# Reshaping an antibody Fv against a Clonostachys DUF5082 protein

The target was a DUF5082 domain-containing protein from the fungus Clonostachys, or possibly one domain of it. The site was a mostly helical surface mixing exposed hydrophobic side chains with charged ones.

Target sequence: MASITQLQYTEQRLAEEIQTTENTMAESVRRRKKLNEDFWPRYAQMGRHTDAAQQAKQQFQDDLHRMIEVEVLMKKRKTKLDAELANVRIQLDFLQ

Starting Fv: VH: EVQLQQSGAELVRPGALVKLSCKASGFIFEGDMLHWVKQRPEQGLELIGWIFPGNDDAIYDPKFQDKASITADTSSNTAYLQLSSLTSEDTAVYYCARTPGNEHRYWGQGTTLTVSS VL: DIKMTQSPSSMSASLGESVTITCKASRDVKLFVSWYQQKPWKSPKTLIYYTVLLEDGVPSRFSGSGSGQDYSLTISSLESDDTATYYCLQNYNDSWTFGSGTKLELK

Backbone model:
């Protein structure tokens, strides 16, 4: 069984990791919104049946896909970290 | 706050033409896509098409290419769906929907169109 | 054109249960799948976008998953307010395609 001191250290580390994960997610959301805001007006002004427009849309979808993959990974990481922190806090409440 | 206020119910005869409207407020109308969606009774949802307001080039699902005309008037922040050569198959609820940056979707309240002889 | 095959078409479940609704795309839609809830006489309400991202104000008991051609919506801890029809949508290409819907009723 971990000591109170060990649990308090773990609590602080998890809280910091959660904050870093949240910051990463927020930046990815900001970048994804910017990508959408820049692309759709440009696409609307292109000839949508042209090769150039189709290539631009494919590149946009590929970029967006990569950003979504990052967000999915960060969401899974945050869920895991939140569960670990909750467990540590339950143990601390039991021992104190 | 984003609002999409659609025009009232329509009862029309076969062969007629109807123009439905969707008035937008609470956002920059020219900065987003606006979509039209059809829902028949006991049926699912079907995309009709979409427009980027301020651009005359609407995009249509192939099933609606010869049925629908989508336009927008940026001076009144209103999008329109015109349906021609109406038949009983056009009896449906029609929704407009907005997707700012393809993230949050806001739906109008729907307009019921009944085509009856 | 991309087809979205949604199943089941209807289901009944009890309060507190978990249910899963599936959609299969006719080709890879690269996570561009959204899920909607529609109650009688109401417009659709967005639940999930980009396969996994929860719309603001939607309870966390709603979750999405999937990749490639196979996508699902899971509703845990069912409440009576969850009685509705649920639709998936692919928005990978210009020609959006909805699933045929799943009518969920609570016993």
């Amino acid at each position: 069984m971990a000591s109170i001191t060990q649990l308090q250290y773990t609590e602080q580390r998890l809280a910091e990791e959660i904050q870093t994960t949240e910051n990463t997610m927020a930046e990815s959301v900001r970048r994804r919104k910017k990508l959408n805001e820049d692309f759709w007006p440009r696409y609307a002004q292109m000839g949508r049946h042209t090769d150039a427009a189709q290539q631009a849309k494919q590149q946009f979808q590929d970029d967006l896909h990569r950003m979504i993959e990052v967000e999915v990974l960060m969401k899974k990481r945050k869920t895991k970290l939140d569960a670990e922190l909750a467990n540590v806090r339950i143990q601390l409440d039991f021992l104190q | 706050e984003v609002q999409l206020q659609q025009s009232g119910a329509e009862l029309v005869r076969p062969g007629a033409l109807v123009k439905l409207s969707c008035k937008a407020s609470g956002f920059i109308f020219e900065g987003d896509m606006l979509h039209w969606v059809k829902q028949r009774p006991e049926q699912g949802l079907e995309l009709i098409g979409w427009i980027f307001p301020g651009n005359d080039d609407a995009i249509y699902d192939p099933k609606f290419q010869d049925k629908a005309s989508i336009t927008a008037d940026t001076s009144s922040n209103t999008a329109y769906l015109q349906l021609s050569s109406l038949t009983s198959e056009d009896t449906a609820v029609y929704y407009c929907a907005r997707t700012p940056g393809n993230e949050h979707r806001y739906w109008g309240q729907g307009t019921t169109l009944t085509v009856s002889s | 054109d991309i087809k979205m095959t949604q199943s089941p078409s209807s289901m009944s479940a009890s309060l507190g249960e978990s249910v899963t609704i599936t959609c299969k795309a006719s080709r890879d839609v690269k996570l561009f799948v959204s899920w909607y809830q529609q109650k009688p006489w109401k417009s659709p309400k967005t639940l999930i976008y980009y396969t996994v991202l929860l719309e603001d104000g939607v309870p966390s008991r709603f979750s999405g998953s999937g990749s490639g051609q196979d996508y699902s919506l899971t509703i845990s801890s069912l409440e009576s307010d969850d009685t509705a029809t649920y639709y998936c949508l692919q928005n990978y290409n210009d020609s959006w395609t909805f699933g045929s819907g799943t009518k969920l009723e609570l016993k």

Residues are numbered sequentially along each chain, without an antibody numbering scheme. At the start, the heavy chain met target R32, W40, P41, A44 and R48, while the light chain mainly covered the stretch from target K57 to K75. All structures and binding outcomes here came from a model, and none was measured.

## 1. Heavy-chain G101N and light-chain Y92W

Heavy-chain G101, in CDR-H3, only grazed target N36. Light-chain Y92, in CDR-L3, lay against target Q61 and hydrogen-bonded to it through the backbone.

With G101N and Y92W adopted, the target was predicted to be held far more tightly, and this candidate became the best design so far. Heavy-chain N101 rested on target N36, and light-chain W92 kept both interactions with Q61. Light-chain F32 shifted from target Q61 to H65, and light-chain L31 reached target E69. Filling the space beside the glycine or offering a broader ring may have helped, but the credit could not be divided.

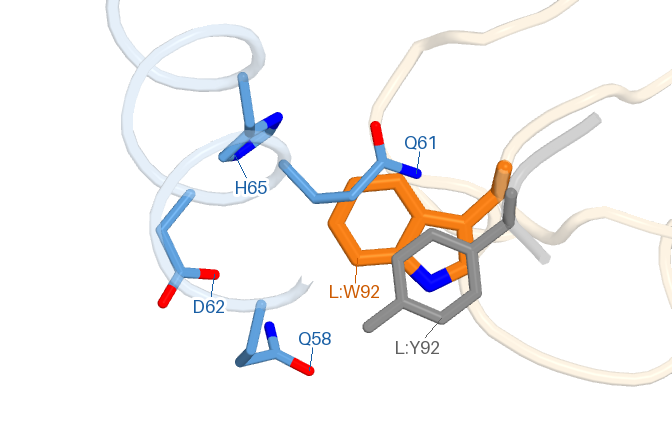
Light-chain Y92W near target Q58, Q61, D62 and H65, with the old side chain gray, the new one orange and target residues blue. In every panel, a dashed line is a polar contact in that particular model; the text goes by what most predictions agree on, which may be fewer bonds.

## 2. Heavy-chain M33I and E103Q

Heavy-chain M33, in CDR-H1, touched target W40, and heavy-chain E103, in CDR-H3, formed a salt bridge with target R32.

In a word, the prediction for M33I with E103Q was "worse", so both were dropped. Isoleucine still touched W40, but glutamine offered R32 only a hydrogen bond. Losing the charge opposite an arginine was the likely cost, although the branched isoleucine may have contributed.

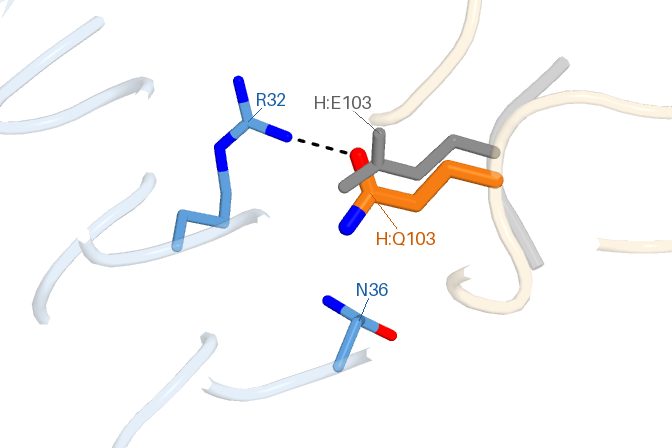
Heavy-chain E103Q near target R32 and N36.

## 3. Heavy-chain N101W, N102D and E103V, and light-chain F32L

In the heavy chain, N101 rested on target N36, N102 had no steady partner, and E103 paired with target R32. Light-chain F32, in CDR-L1, covered target L64, H65 and I68.

These substitutions greatly reduced predicted affinity and were discarded. The model could not place the Fv reliably, leaving no new contacts to read. Removing both an acid and an aromatic ring could have weakened two parts of the interface at once.

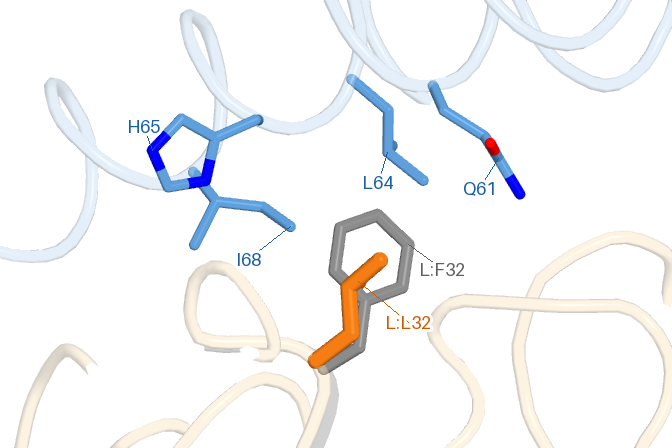
Light-chain F32L near target Q61, L64, H65 and I68.

## 4. Heavy-chain G54Y and light-chain V52A

Heavy-chain G54, in CDR-H2, made no lasting target contact. Light-chain V52, in CDR-L2, touched target V72 and K75, with a backbone hydrogen bond to K75.

Placed in the best design so far, G54Y and V52A shifted modelled binding favorably, and both were kept. The tyrosine found no partner, and the alanine retained only target V72. However, light-chain L53 now met target E71, and heavy-chain E30 met target P41. Perhaps the smaller side chain let CDR-L2 settle differently.

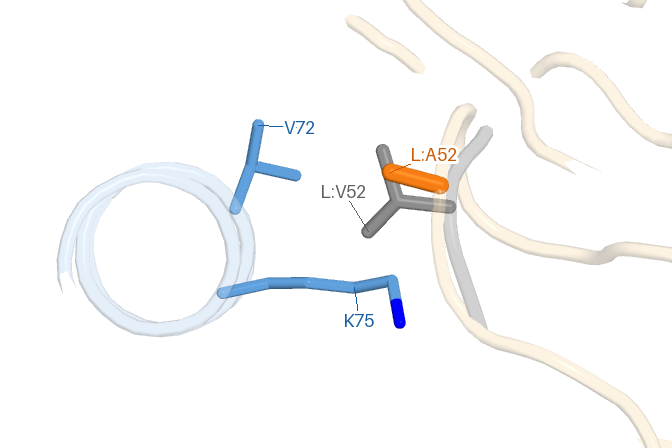
Light-chain V52A near target V72 and K75.

## 5. Heavy-chain A58P and E103S, and light-chain L31Y

The backbone of heavy-chain A58 hydrogen-bonded to target R48, and heavy-chain E103 paired with target R32. Light-chain L31 nestled against target H65, I68 and E69.

Compared with the best design so far, this candidate's predicted binding was judged far worse, and it was set aside. Its placement was too uncertain to interpret. Serine could not supply the salt bridge, proline may have strained CDR-H2, and tyrosine may have been too bulky for the leucine's niche.

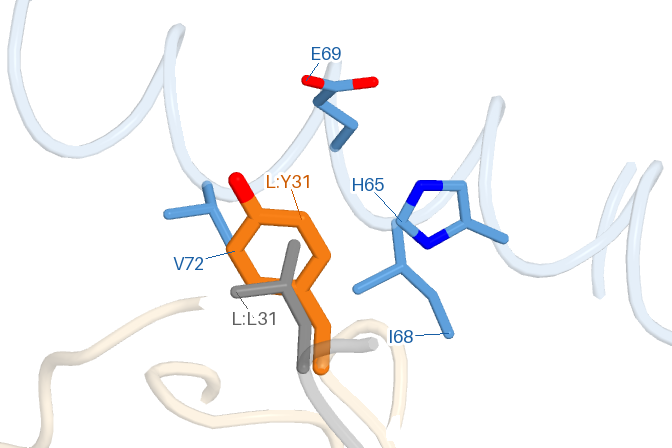
Light-chain L31Y near target H65, I68, E69 and V72.

## 6. Heavy-chain M33H and I59S

Heavy-chain M33 touched target W40, while heavy-chain I59, in CDR-H2, lay against target R48.

The model's guess was that M33H and I59S left binding about unchanged, and neither was carried forward. Histidine maintained the W40 contact, but serine lost R48. Heavy-chain D32 gained target W40, and heavy-chain Y54 gained target P41 and A44, while heavy-chain E30 let go of P41. These gains and losses may have balanced.

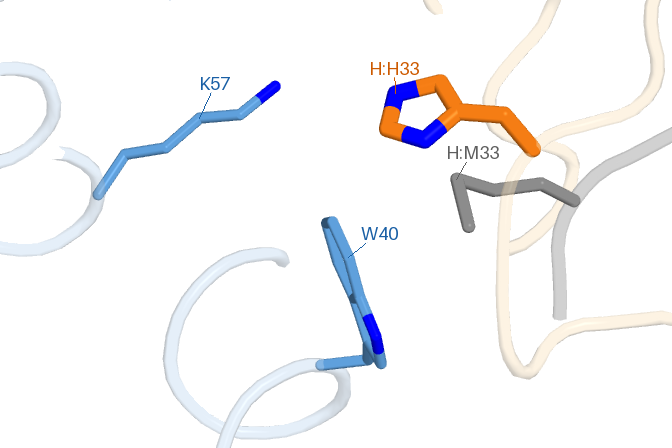
Heavy-chain M33H near target W40 and K57.

## 7. Heavy-chain I59V and light-chain D94V

Heavy-chain I59 leaned on target R48, and light-chain D94, in CDR-L3, formed a salt bridge with target K57.

With I59V and D94V, the expected hold on the target was far weaker, and both were rejected. No dependable arrangement of the complex emerged. Because position 59 had tolerated serine, suspicion fell on D94V, which put a branched hydrophobic group in a polar spot. It was not tested alone.

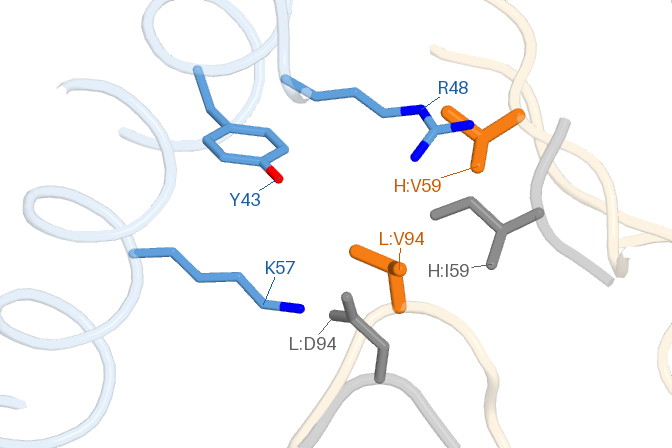
Light-chain D94V and heavy-chain I59V, with target Y43, R48 and K57.

## 8. Heavy-chain E30I, D56G and D57N, and light-chain N93G

In the heavy chain, E30 touched target P41, D56 had no steady partner, and D57 formed a salt bridge with target R48. Light-chain N93 brushed target Q61.

The one-word forecast was "better", and all four changes entered the best design so far. Heavy-chain I30 lay on target P41, and heavy-chain N57 hydrogen-bonded to the backbone of target A44. Neither glycine made steady contact.

The gain came despite losing the R48 salt bridge and the one between light-chain D94 and target K57, so neither appeared essential. Isoleucine plausibly suited proline's nonpolar ring better than glutamate had, and asparagine could donate a hydrogen bond where aspartate could not.

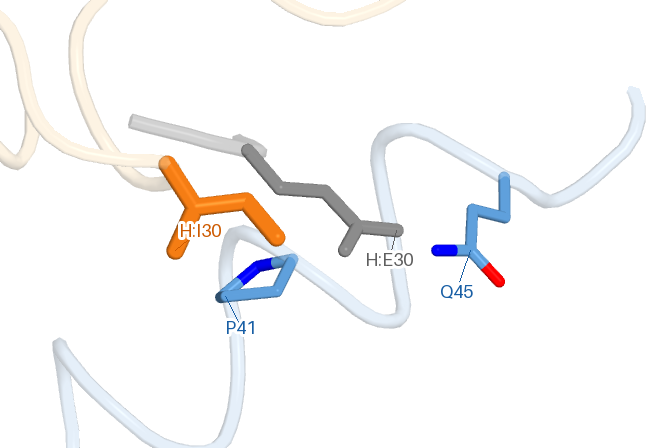
Heavy-chain E30I near target P41 and Q45.

## 9. Heavy-chain I30T and light-chain F32Y

Heavy-chain I30 sat on target P41, and light-chain F32 spanned target L64, H65 and I68.

The I30T and F32Y substitutions sharply lowered computed affinity and were abandoned. The model settled on no trustworthy complex. Each change introduced a hydroxyl at a largely nonpolar contact, where shedding water without gaining a hydrogen bond can be costly. Either could have been responsible.

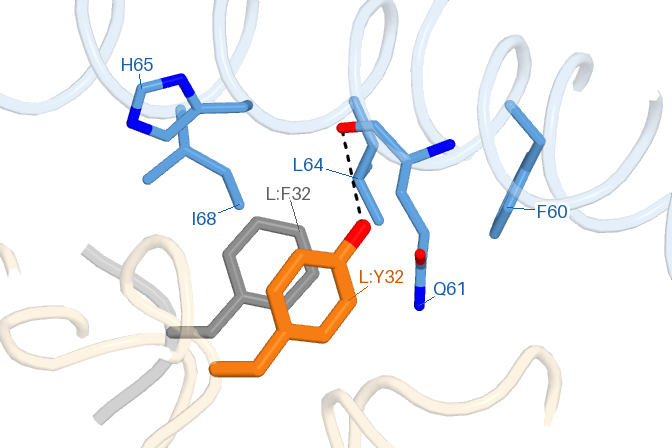
Light-chain F32Y near target F60, Q61, L64, H65 and I68.

## 10. Heavy-chain F52Y and I59A

Heavy-chain F52, in CDR-H2, pressed against target W40 and A44, and heavy-chain I59 against target R48.

Introducing F52Y and I59A shifted predicted binding unfavorably, so the best design so far stood. Tyrosine kept A44 but lost W40, and alanine scarcely reached R48. Heavy-chain N102 also lost its contact with target W40. Given the earlier tolerance of serine at 59, poorer coverage of the tryptophan seemed the likelier cause.

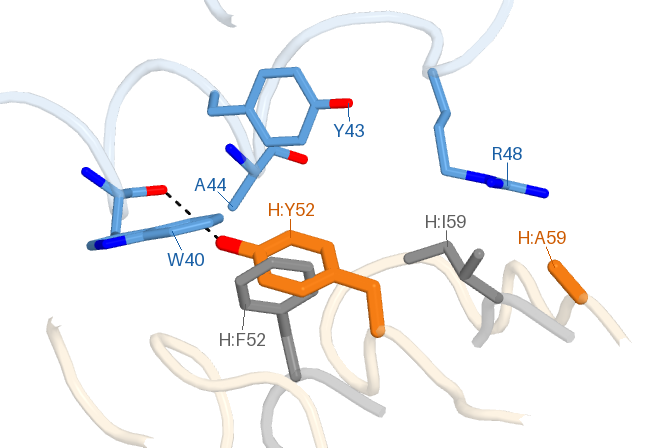
Heavy-chain F52Y and I59A, with target W40, Y43, A44 and R48.

## 11. Heavy-chain Y54S, H104K and R105M

None of the old residues, heavy-chain Y54 in CDR-H2 or H104 and R105 in CDR-H3, contacted the target steadily.

Against the best design so far, the candidate's modelled binding was judged better, and it took over. The replacements made no steady contact either, though heavy-chain N57 now lay against target R48. An indirect effect on loop shape was possible, but the contacts explained little.

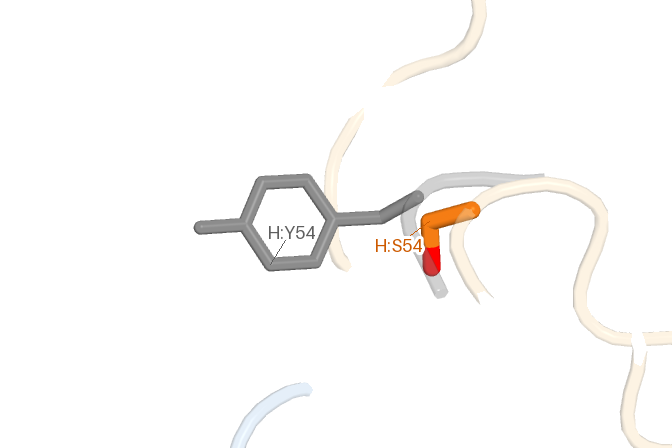
Heavy-chain Y54S, with no target residue close enough to be drawn.

## 12. Heavy-chain N101H and N102K, and light-chain Y50F

By now heavy-chain N101 touched target N36 and W40, and heavy-chain N102 touched W40. Light-chain Y50, in CDR-L2, lay against target R32 and I68.

The model suggested that these changes weakened binding, and they were not kept. Heavy-chain H101 added target E37 and a backbone hydrogen bond with W40, while light-chain F50 preserved the tyrosine's contacts. Heavy-chain K102 still touched W40 but came close to target K57, so repulsion between the lysines may have hurt. Light-chain D94 regained its salt bridge to K57, while heavy-chain N57 lost target R48.

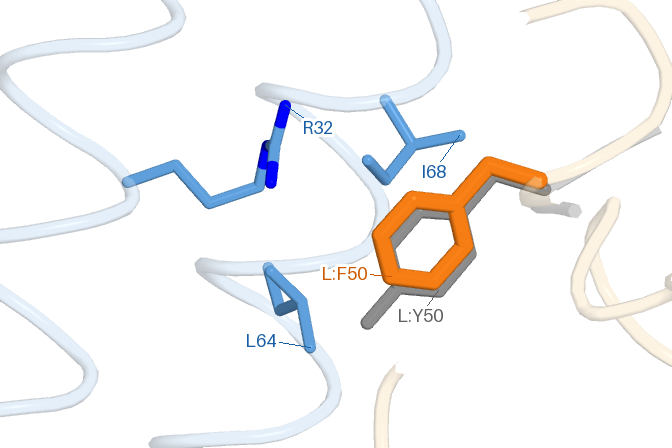
Light-chain Y50F near target R32, L64 and I68.

## 13. Heavy-chain W50F and N101V, and light-chain Y50F

Heavy-chain W50, in CDR-H2, skimmed target W40 and Y43. Heavy-chain N101 touched target N36 and W40, and light-chain Y50 touched target R32 and I68.

Had these changes been adopted, the predicted grip would have been far weaker, so they were left out. Heavy-chain F50 lost steady contact, and heavy-chain V101 only grazed its two partners. Light-chain F50 again kept its contacts. Thinner coverage around target W40 was a plausible cause, though the missing tyrosine hydroxyl could also have mattered.

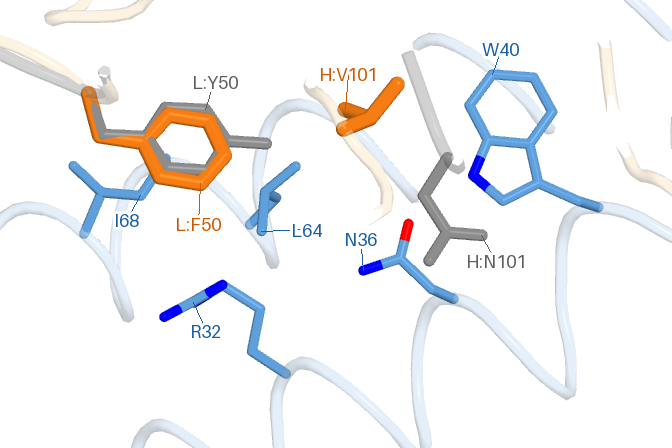
Light-chain Y50F and heavy-chain N101V, with target R32, N36, W40, L64 and I68.

## 14. Heavy-chain N101Y and light-chain T51Y

Heavy-chain N101 rested on target N36 and W40, while light-chain T51, in CDR-L2, had no regular partner.

Summed up briefly, the prediction was "far worse", and neither change survived. Heavy-chain Y101 added target E37 and a backbone hydrogen bond with W40, and light-chain Y51 reached target I68 and V72. Yet light-chain L31 lost target I68, heavy-chain F52 lost target Y43, and heavy-chain N57 lost target R48. The large rings may have displaced well-fitted neighbors, a cost that new contacts did not repay.

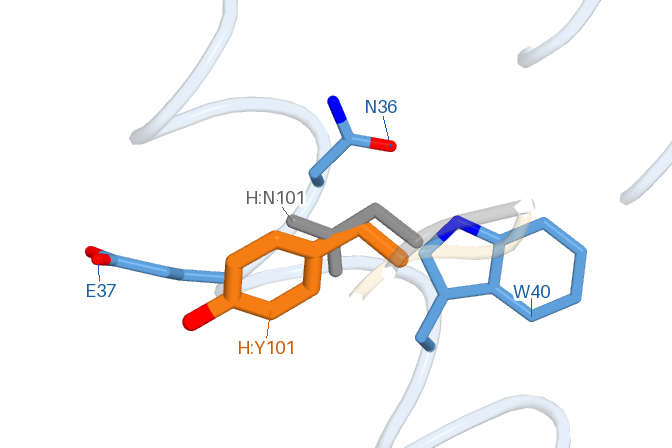
Heavy-chain N101Y near target N36, E37 and W40.

## 15. Heavy-chain N57D and N102G, and light-chain W92Y

Heavy-chain N57 hydrogen-bonded to the backbone of target A44 and touched target R48. Heavy-chain N102 touched target W40, and light-chain W92 engaged target Q61.

These substitutions reduced predicted affinity and were not retained. Heavy-chain D57 restored the R48 salt bridge but gave up the A44 hydrogen bond, and light-chain Y92 kept both Q61 interactions. Heavy-chain G102 made only glancing contact, and neighboring N101 lost target W40. Weaker coverage of W40 may have outweighed the restored salt bridges, which included light-chain D94 with target K57.

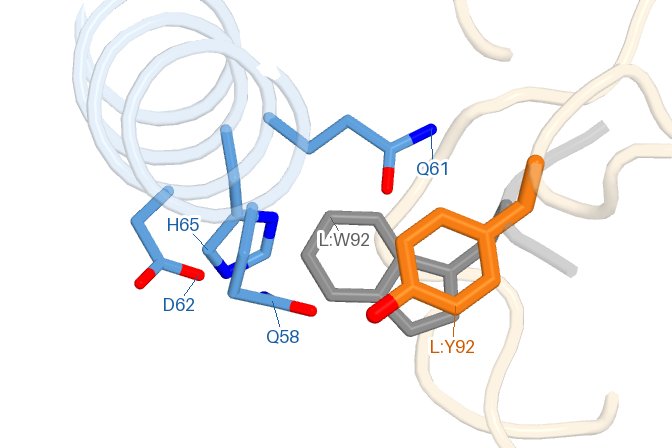
Light-chain W92Y near target Q58, Q61, D62 and H65.

## The resulting design

Candidate 11 was the best overall, with far better predicted binding than the start and a confidently modelled interface. It carried heavy-chain E30I, G54S, D56G, D57N, G101N, H104K and R105M, plus light-chain V52A, Y92W and N93G.

Final Fv: VH: EVQLQQSGAELVRPGALVKLSCKASGFIFIGDMLHWVKQRPEQGLELIGWIFPSNGNAIYDPKFQDKASITADTSSNTAYLQLSSLTSEDTAVYYCARTPNNEKMYWGQGTTLTVSS VL: DIKMTQSPSSMSASLGESVTITCKASRDVKLFVSWYQQKPWKSPKTLIYYTALLEDGVPSRFSGSGSGQDYSLTISSLESDDTATYYCLQNWGDSWTFGSGTKLELK

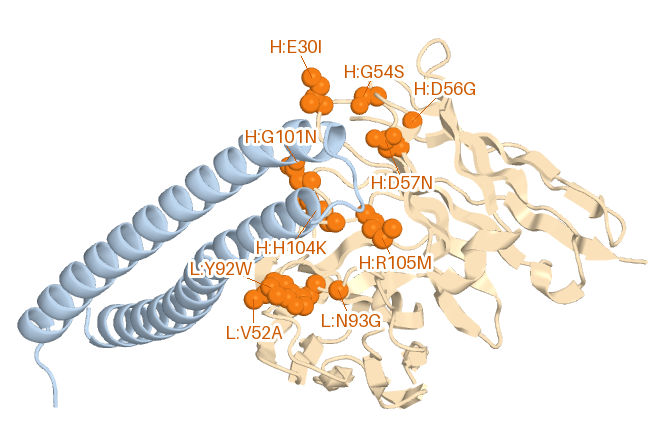
The whole final complex, with the target pale blue, the binder pale orange and side chains that differ from the start as orange spheres.

## What this target wants from a binder

Because changes always came in groups, preferences at single positions remain inferences.

The predictions favored close coverage of target W40, supplied by heavy-chain M33, F52, N101 and N102. Asparagine suited position 101: candidates with tryptophan, histidine, valine or tyrosine there all did worse. Nearby, the favored residues were a nonpolar heavy-chain I30 on target P41 and a neutral hydrogen-bond donor, heavy-chain N57, at target A44.

Across target L64, H65 and I68, the predictions favored light-chain L31 and F32, flanked by Y50, with a small A52 at target V72 and an aromatic W92 at target Q61.

Among charge pairs, heavy-chain E103 with target R32 looked the most valuable, since every candidate replacing that glutamate lost ground. Salt bridges to target R48 and K57 appeared dispensable, although the candidate with valine at light-chain 94 fared badly.

The predictions argued against adding hydroxyls at the nonpolar contacts, placing a positive charge near target K57, uncovering target W40, or inserting large rings that gain contacts at their neighbors' expense.